The starting design was a 126-residue nanobody directed at an HTH lysR-type domain-containing protein from Campylobacterales.

Target sequence: MNLKVKLWIENKNRNLIFGDGKNLILQYIDSTGSISETANKLSMSEDNILKHLRILEDNNSSEMVLKIQGLKKDSKASYVLTPEARMVLQTYQIYQYDINKFAQEKFKEIFKDFI

Starting nanobody: QVQLVESGGGLVQAGGSLRLSCAVSGRTFYLYAYGWFRQAPGKEREFVAGINGGTGVTYVADSAKGRFTISRDNAKNSVYLQMDSLKPEDTALYYCAARDLLSSGPYAFPDAWDYWGQGTQVTVSS

Predicted complex (target, then binder):
């Protein structure tokens, strides 16, 4: 049996939902430097990626990405995460790790007769 | 600091397979991303693959896509590069690298990586 945990964060006064989807958007932008490659990886439109980024920006009162020129020999603008976006990414990763570790420990304890 | 030690390089015939390992010591493994770069003689270092240590999310360069797989084992603080269908042009010195999640820049840029191993040689014969 394999335990899976799904996490997300909701705010009644905002459309802030931060979870695995937005976390993956940030991770792929970080790794690829490209919104178009991120969109392809997630089977989303670029407009949809930008909408998710705007939700994060509104909720954090800060920009999530910076556009920079000429990082690649062949032209397309590259994107880097802002320091604020990197803090969000790191914070969520610590949270996910700690929650998943605790969940696995409790699963083994409570379901010991089934595993 | 973070220290990285590569192993598993060697001589292999074209079409063969190798598995590289990178032993990671130092700070908390899950707070870093890890990558494999390679450098052939007379060429610049080339990104091969990267992985987030905590989430396991991967990014593989186009030249390696479908042939190479990056993975990690958090319990052993290790990163692996499984290389299949090897070609003579894969011959290079292979480096393991690490970066803090707060480090700036896309994975493909060597300047985005803070820590480097000494490298392990991979030679693919015809």
């Amino acid at each position: 049996m394999n335990l899976k945990v799904k996490l997300w964060i909701e705010n009644k006064n905002r459309n802030l939902i931060f979870g695995d989807g937005k976390n993956l958007i940030l991770q792929y932008i970080d790794s690829t430097g490209s919104i178009s490659e991120t969109a392809n990886k997630l089977s989303m439109s670029e407009d949809n990626i930008l909408k998710h980024l705007r939700i994060l920006e509104d909720n954090n009162s800060s920009e999530m990405v910076l556009k920079i020129q000429g990082l690649k020999k062949d032209s397309k603008a590259s994107y880097v995460l802002t320091p604020e976006a990197r803090m969000v990414l790191q914070t969520y990763q610590i949270y996910q790790y700690d929650i998943n570790k605790f969940a696995q420990e409790k699963f083994k304890e409570i379901f010991k007769d089934f595993i | 600091q973070v220290q990285l030690v590569e192993s598993g390089g060697g001589l292999v015939q074209a079409g063969g397979s190798l598995r590289l390992s990178c032993a990671v010591s130092g700070r908390t493994f899950y707070l870093y991303a890890y990558g494999w770069f390679r450098q052939a003689p007379g060429k610049e270092r080339e990104f091969v693959a990267g992985i987030n240590g905590g989430t396991g999310v991967t990014y593989v360069a186009d030249s390696a896509k479908g042939r190479f797989t990056i993975s990690r084992d958090n319990a052993k603080n290790s990163v692996y590069l499984q290389m299949d269908s090897l070609k003579p042009e894969d011959t290079a010195l292979y480096y393991c690298a690490a970066r803090d999640l707060l480090s700036s820049g896309p994975y493909a840029f060597p300047d985005a990586w803070d820590y480097w191993g000494q490298g392990t040689q991979v030679t693919v014969s015809s």

All structures and all gains or losses described here were computed, not measured. Residues are numbered sequentially along each chain, without an antibody numbering scheme.

The nanobody lay across a mostly helical surface. In CDR1, Tyr30 rested on target Ile94 and Tyr97, its backbone hydrogen-bonded to target Gln93. CDR2 met the target around Gln27, while CDR3 spanned target Asp30, Ser31, Arg86 and Gln90.

Swapping in p.Tyr30Leu + p.Gly54Tyr left a much weaker predicted binder, with no reliable pose. Leucine may have covered target Ile94 and Tyr97 less well than a flat ring, or the new CDR2 tyrosine may have crowded target Gln93, which glycine had only grazed.

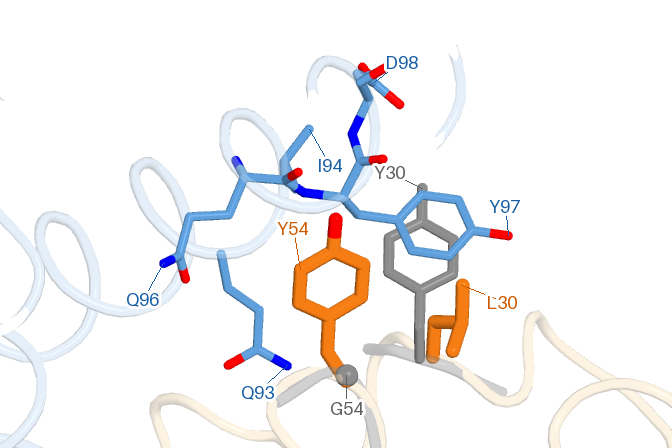
Mutations p.Tyr30Leu + p.Gly54Tyr overlaid on the earlier pose near target Gln93, Ile94 and Tyr97, with old side chains gray, new ones orange and target residues blue. The close-ups each come from a single predicted structure, whose polar contacts are dashed; the text goes by what most predictions agree on, which may be fewer bonds.

With p.Tyr30His + p.Thr58Ile, the modelled hold loosened sharply, and the nanobody could not be placed with confidence. Thr58 in CDR2 had scarcely reached target Tyr28, so the likelier cause was the smaller, more polar histidine ring facing target Ile94 and Tyr97.

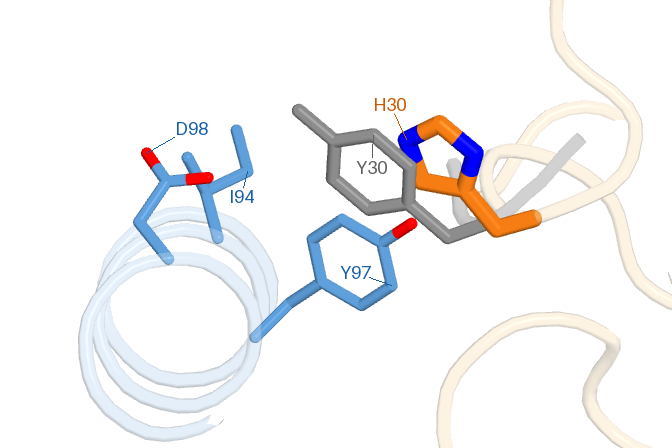
Mutation p.Tyr30His near target Ile94 and Tyr97.

The pair p.Tyr30Phe + p.Tyr59Thr rendered the nanobody stickier in the prediction, and it became the best design so far. Phenylalanine preserved the contacts with target Gln93, Ile94 and Tyr97, suggesting that the hydroxyl was dispensable. In CDR2, Tyr59 had lain against target Ser31, Thr32 and Lys41 and hydrogen-bonded to Glu37. The shorter threonine kept only Ser31, but added a hydrogen bond to it. Either mutation could have supplied the gain, and both were carried forward.

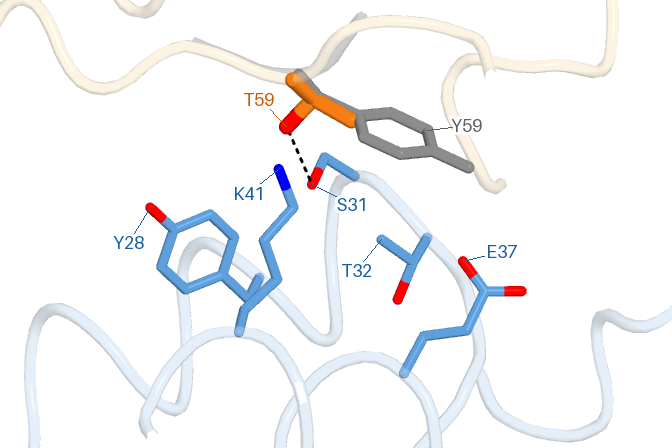
Mutation p.Tyr59Thr near target Ser31, Thr32, Glu37 and Lys41.

Introducing p.Phe30Ile + p.Arg99Ser gave a far weaker predicted binder than the new best design. No dependable pose emerged. Branched isoleucine replaced the ring against target Tyr97, and serine removed the CDR3 charge that had formed a salt bridge with target Asp30.

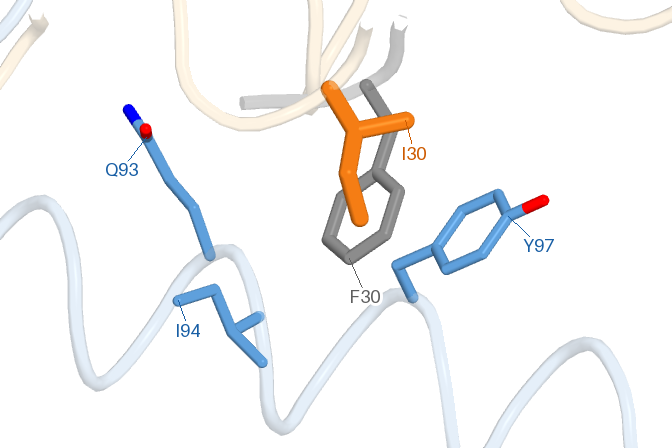
Mutation p.Phe30Ile near target Gln93, Ile94 and Tyr97.

When p.Phe30Gln + p.Ser103Glu were present, the computed hold slackened greatly and the pose became uncertain. Polar glutamine was probably a poor partner for target Ile94 and Tyr97. Ser103 in CDR3 had bonded to target Arg86 through its backbone, and offering that arginine an opposite charge did not rescue the variant.

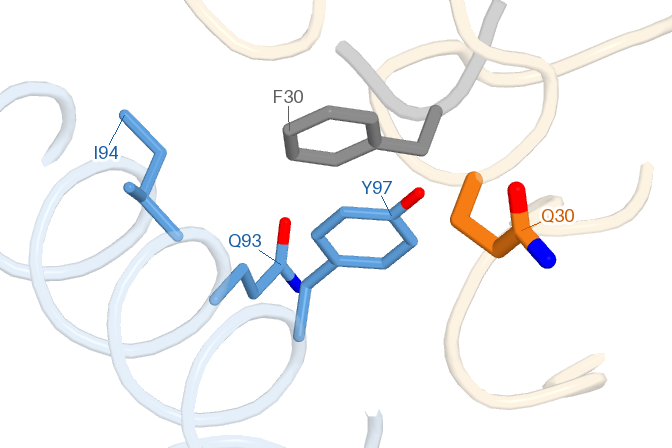
Mutation p.Phe30Gln near target Gln93, Ile94 and Tyr97.

In CDR3, p.Leu101Ile + p.Tyr107Phe made the nanobody much less sticky in the model. Ile101 kept its packing against target Gln90 and gained a backbone hydrogen bond to Arg86, but lost leucine's contact with Gln93. Phe107 retained tyrosine's packing and backbone bond with target Ser31. Earlier branching at position 101 may have spoiled the fit, though these modest shifts hardly explained so large a decline.

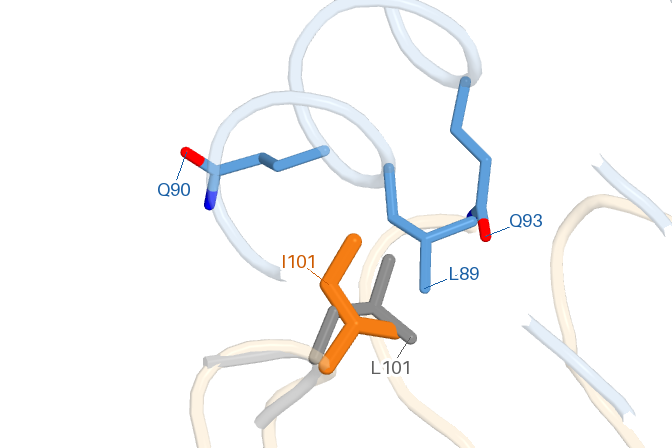
Mutation p.Leu101Ile near target Gln90 and Gln93.

Substituting p.Phe30His + p.Gly105Glu left a far poorer predicted binder without a trustworthy pose. Histidine again replaced the larger ring on target Ile94 and Tyr97. Gly105 in CDR3 had skimmed target Asp30, Val80 and Arg86, where glutamate may have been too bulky or repelled by the aspartate.

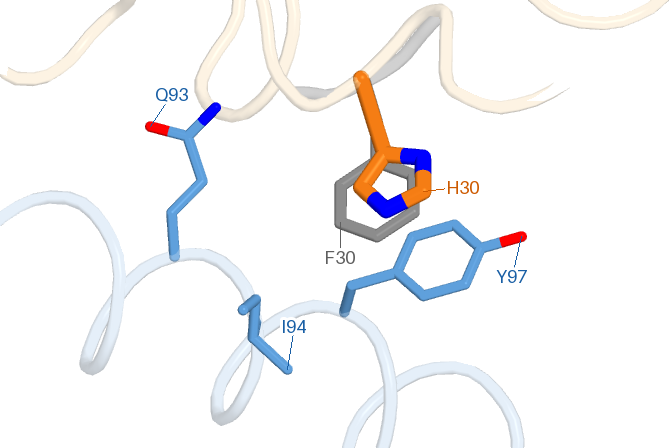
Mutation p.Phe30His overlaid on the earlier pose near target Ile94 and Tyr97.

With p.Asp100Leu + p.Phe109Leu in CDR3, the predicted grip weakened greatly. Position 100 lost its faint touch on target Gln90. Yet Leu109 settled against target Leu71, where Phe109 had no persistent contact in the best design so far, and binder Leu101 gained a backbone bond to target Arg86. The contacts did not account for the loss.

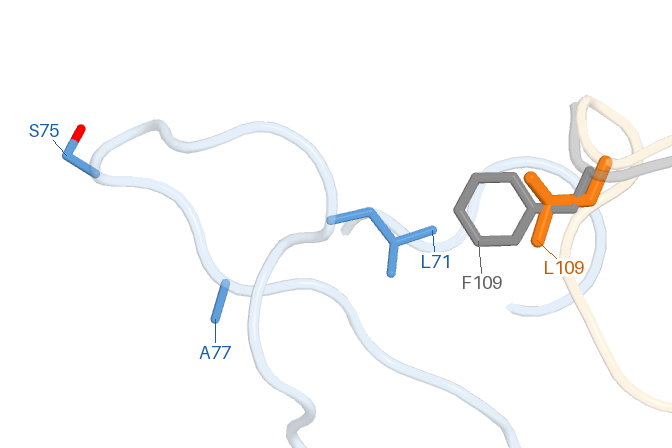
Mutation p.Phe109Leu near target Leu71.

The CDR2 mutations p.Asn52Ser + p.Val57Arg rendered the nanobody far less sticky by computation, with no settled pose. Asn52 had hydrogen-bonded to target Gln27 and Gln93, a span serine may have been too short to bridge. Val57 had nestled against target Leu24, Gln27 and Tyr28, an unlikely home for a long, charged arginine.

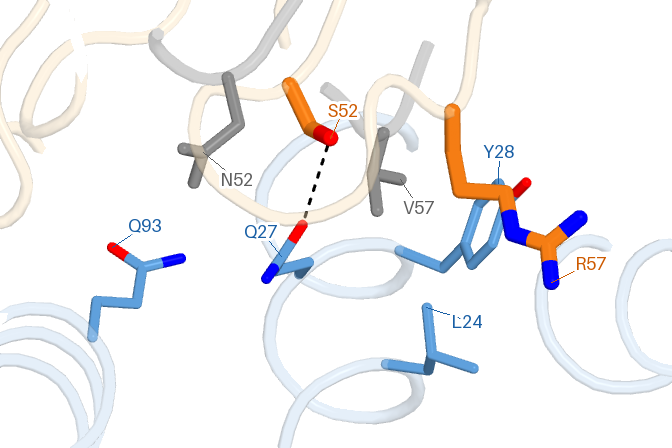
Mutations p.Asn52Ser + p.Val57Arg near target Leu24, Gln27, Tyr28 and Gln93.

Exchanging residues through p.Asn52Asp + p.Thr55Asp produced a much weaker predicted binder whose placement was unreliable. Both original CDR2 residues had hydrogen-bonded to target Gln27 and contacted Gln93. Aspartate side chains cannot ordinarily donate hydrogen bonds, and burying neighboring negative charges was probably costly.

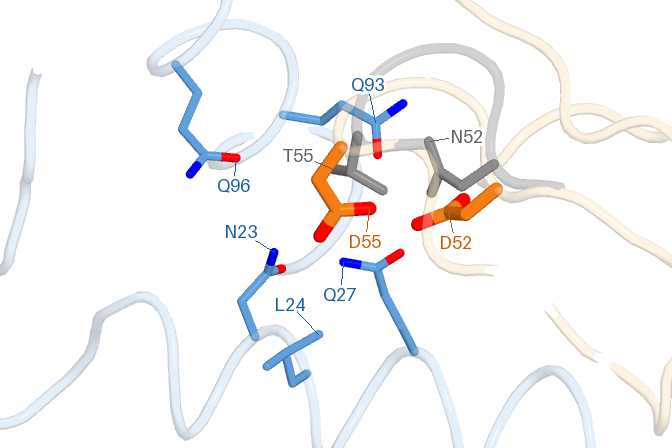
Mutations p.Asn52Asp + p.Thr55Asp overlaid on the earlier pose near target Gln27 and Gln93.

Once p.Gly54Ser + p.Tyr107Lys were in place, the modelled hold loosened severely and no convincing pose remained. Serine added bulk beside target Gln93. Flexible lysine replaced the ring lying against target Ser31, perhaps also unsettling the backbone bond there.

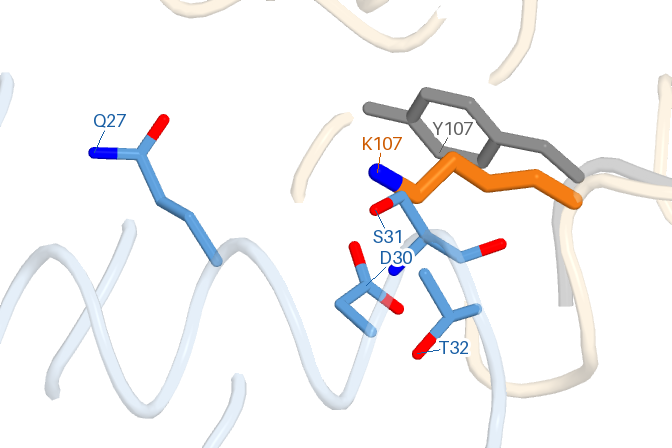
Mutation p.Tyr107Lys overlaid on the earlier pose near target Asp30 and Ser31.

The combination p.Phe30Asp + p.Leu101Arg made predicted binding far weaker and left the pose unresolved. Both mutations put charges where nonpolar side chains had packed, against target Ile94 and Tyr97 and against target Gln90 and Gln93, respectively. Shedding water from those charges may have gone uncompensated.

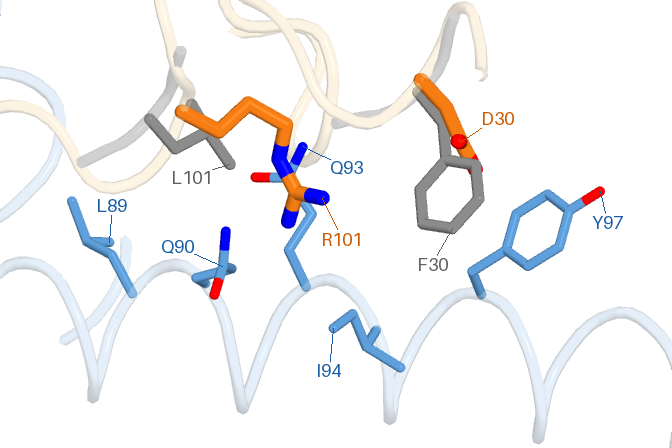
Mutations p.Phe30Asp + p.Leu101Arg overlaid on the earlier pose near target Gln90, Gln93, Ile94 and Tyr97.

Swapping in p.Phe30Ile + p.Ser104Tyr left a much poorer predicted binder, lacking a credible pose. Tyrosine could have crowded target Arg86, which Ser104 in CDR3 had only brushed. However, isoleucine had now fared badly with different partners, suggesting that hydrophobicity alone was insufficient against target Ile94 and Tyr97.

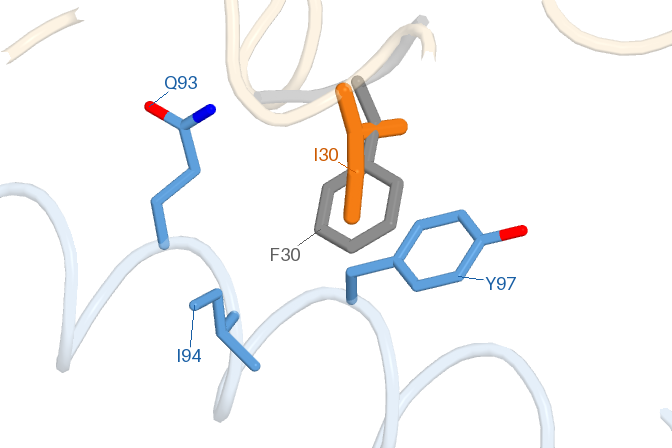
Mutation p.Phe30Ile near target Gln93, Ile94 and Tyr97.

With p.Ser103Gly + p.Tyr107Arg, the computed hold fell away steeply, and the pose was indeterminate. Glycine could in principle keep the backbone bond to target Arg86, but may have made CDR3 too flexible. Arginine, like lysine before it, removed the ring beside target Ser31, and nearby target Asp30 evidently offered too little in return.

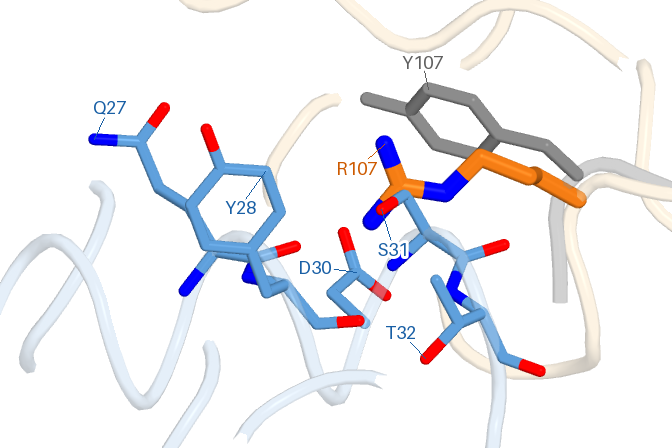
Mutation p.Tyr107Arg overlaid on the earlier pose near target Asp30 and Ser31.

The mutations p.Asn52Gln + p.Thr55Asn rendered the nanobody much less sticky in the prediction, with no assured placement. Both side chains remained neutral and polar, so the hydrogen bonds to target Gln27 and Gln93 seemed to depend on length and shape as well as chemistry.

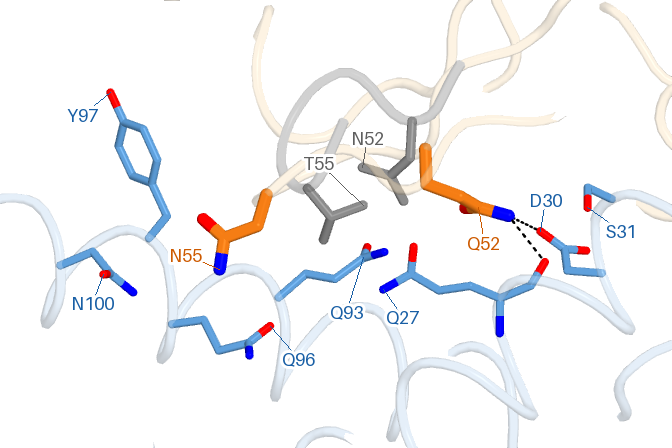
Mutations p.Asn52Gln + p.Thr55Asn near target Gln27 and Gln93.

Introducing p.Arg99Lys + p.Asp100His gave a stronger predicted binder, which became the best design so far. Lysine kept the salt bridge to target Asp30 and, like arginine, remained near the positive target Arg86. Histidine, like aspartate, only grazed target Gln90. Elsewhere, binder Leu101 gained a backbone bond to target Arg86, binder Tyr107 packed against target Asp30, and binder Lys65 no longer lay near the like-charged target Lys41. The pair may have reseated CDR3, and both mutations were kept without either being separately credited.

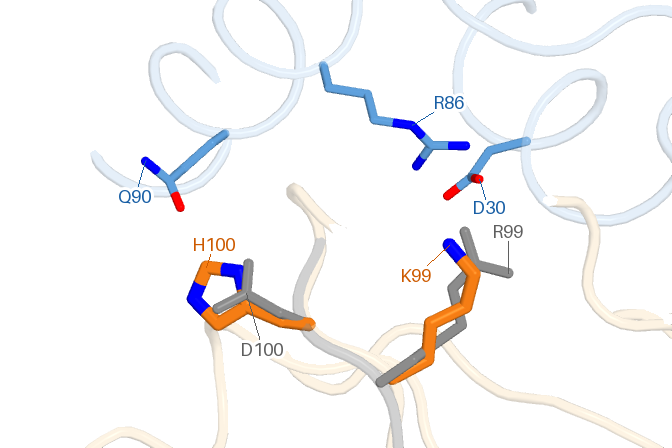
Mutations p.Arg99Lys + p.Asp100His near target Asp30, Arg86 and Gln90.

When p.Asn52Arg + p.Pro106Lys were added, the predicted hold loosened drastically and no secure pose was found. Arginine was probably too long for asparagine's place between target Gln27 and Gln93. Lysine replaced a proline that had rested on target Gly33 and may have stiffened CDR3.

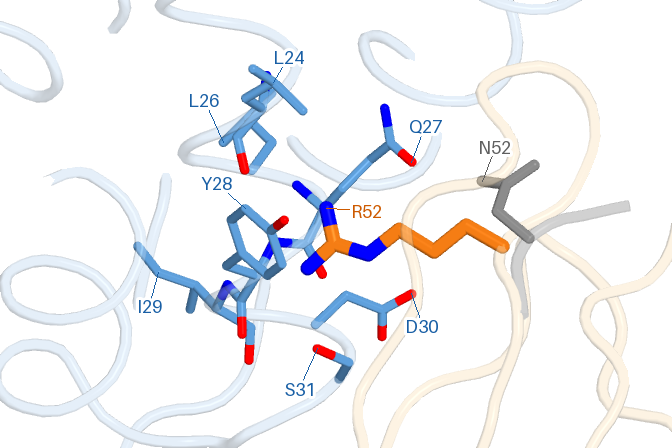
Mutation p.Asn52Arg overlaid on the earlier pose near target Leu24, Gln27 and Tyr28.

The best design overall carried p.Tyr30Phe + p.Tyr59Thr + p.Arg99Lys + p.Asp100His. It was predicted to bind far better than the starting nanobody, although its modelled interface was only moderately confident.

Final nanobody: QVQLVESGGGLVQAGGSLRLSCAVSGRTFFLYAYGWFRQAPGKEREFVAGINGGTGVTTVADSAKGRFTISRDNAKNSVYLQMDSLKPEDTALYYCAAKHLLSSGPYAFPDAWDYWGQGTQVTVSS

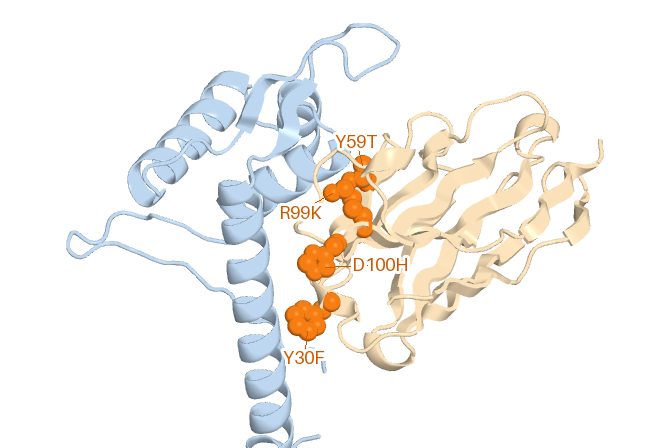
The final complex, with the target pale blue, the binder pale orange and side chains that differ from the start as orange spheres.

Because mutations always came in pairs, the preferences of individual positions remained inferences. In CDR1, the predictions favored a six-membered aromatic ring at position 30 against target Ile94 and Tyr97. In CDR2, they favored neutral, compact Asn52 and Thr55 at target Gln27 and Gln93, small nonpolar Val57 against target Leu24 and Tyr28, and Thr59 hydrogen-bonded to target Ser31.

In CDR3, the predictions favored a positive charge at position 99 for target Asp30, best as lysine accompanied by His100. Leu101 and Leu102 supplied packing around target Gln90, the backbones of Leu101 and Ser103 engaged target Arg86, and Pro106 and Tyr107 covered target Gly33 and Ser31. Binder Phe109 met target Leu71, and framework Glu44 paired with target Lys73. The predictions argued against aliphatic or polar replacements at position 30, any tested substitute for Asn52, charges at packing positions, and added bulk at Gly54, Ser104 or Gly105.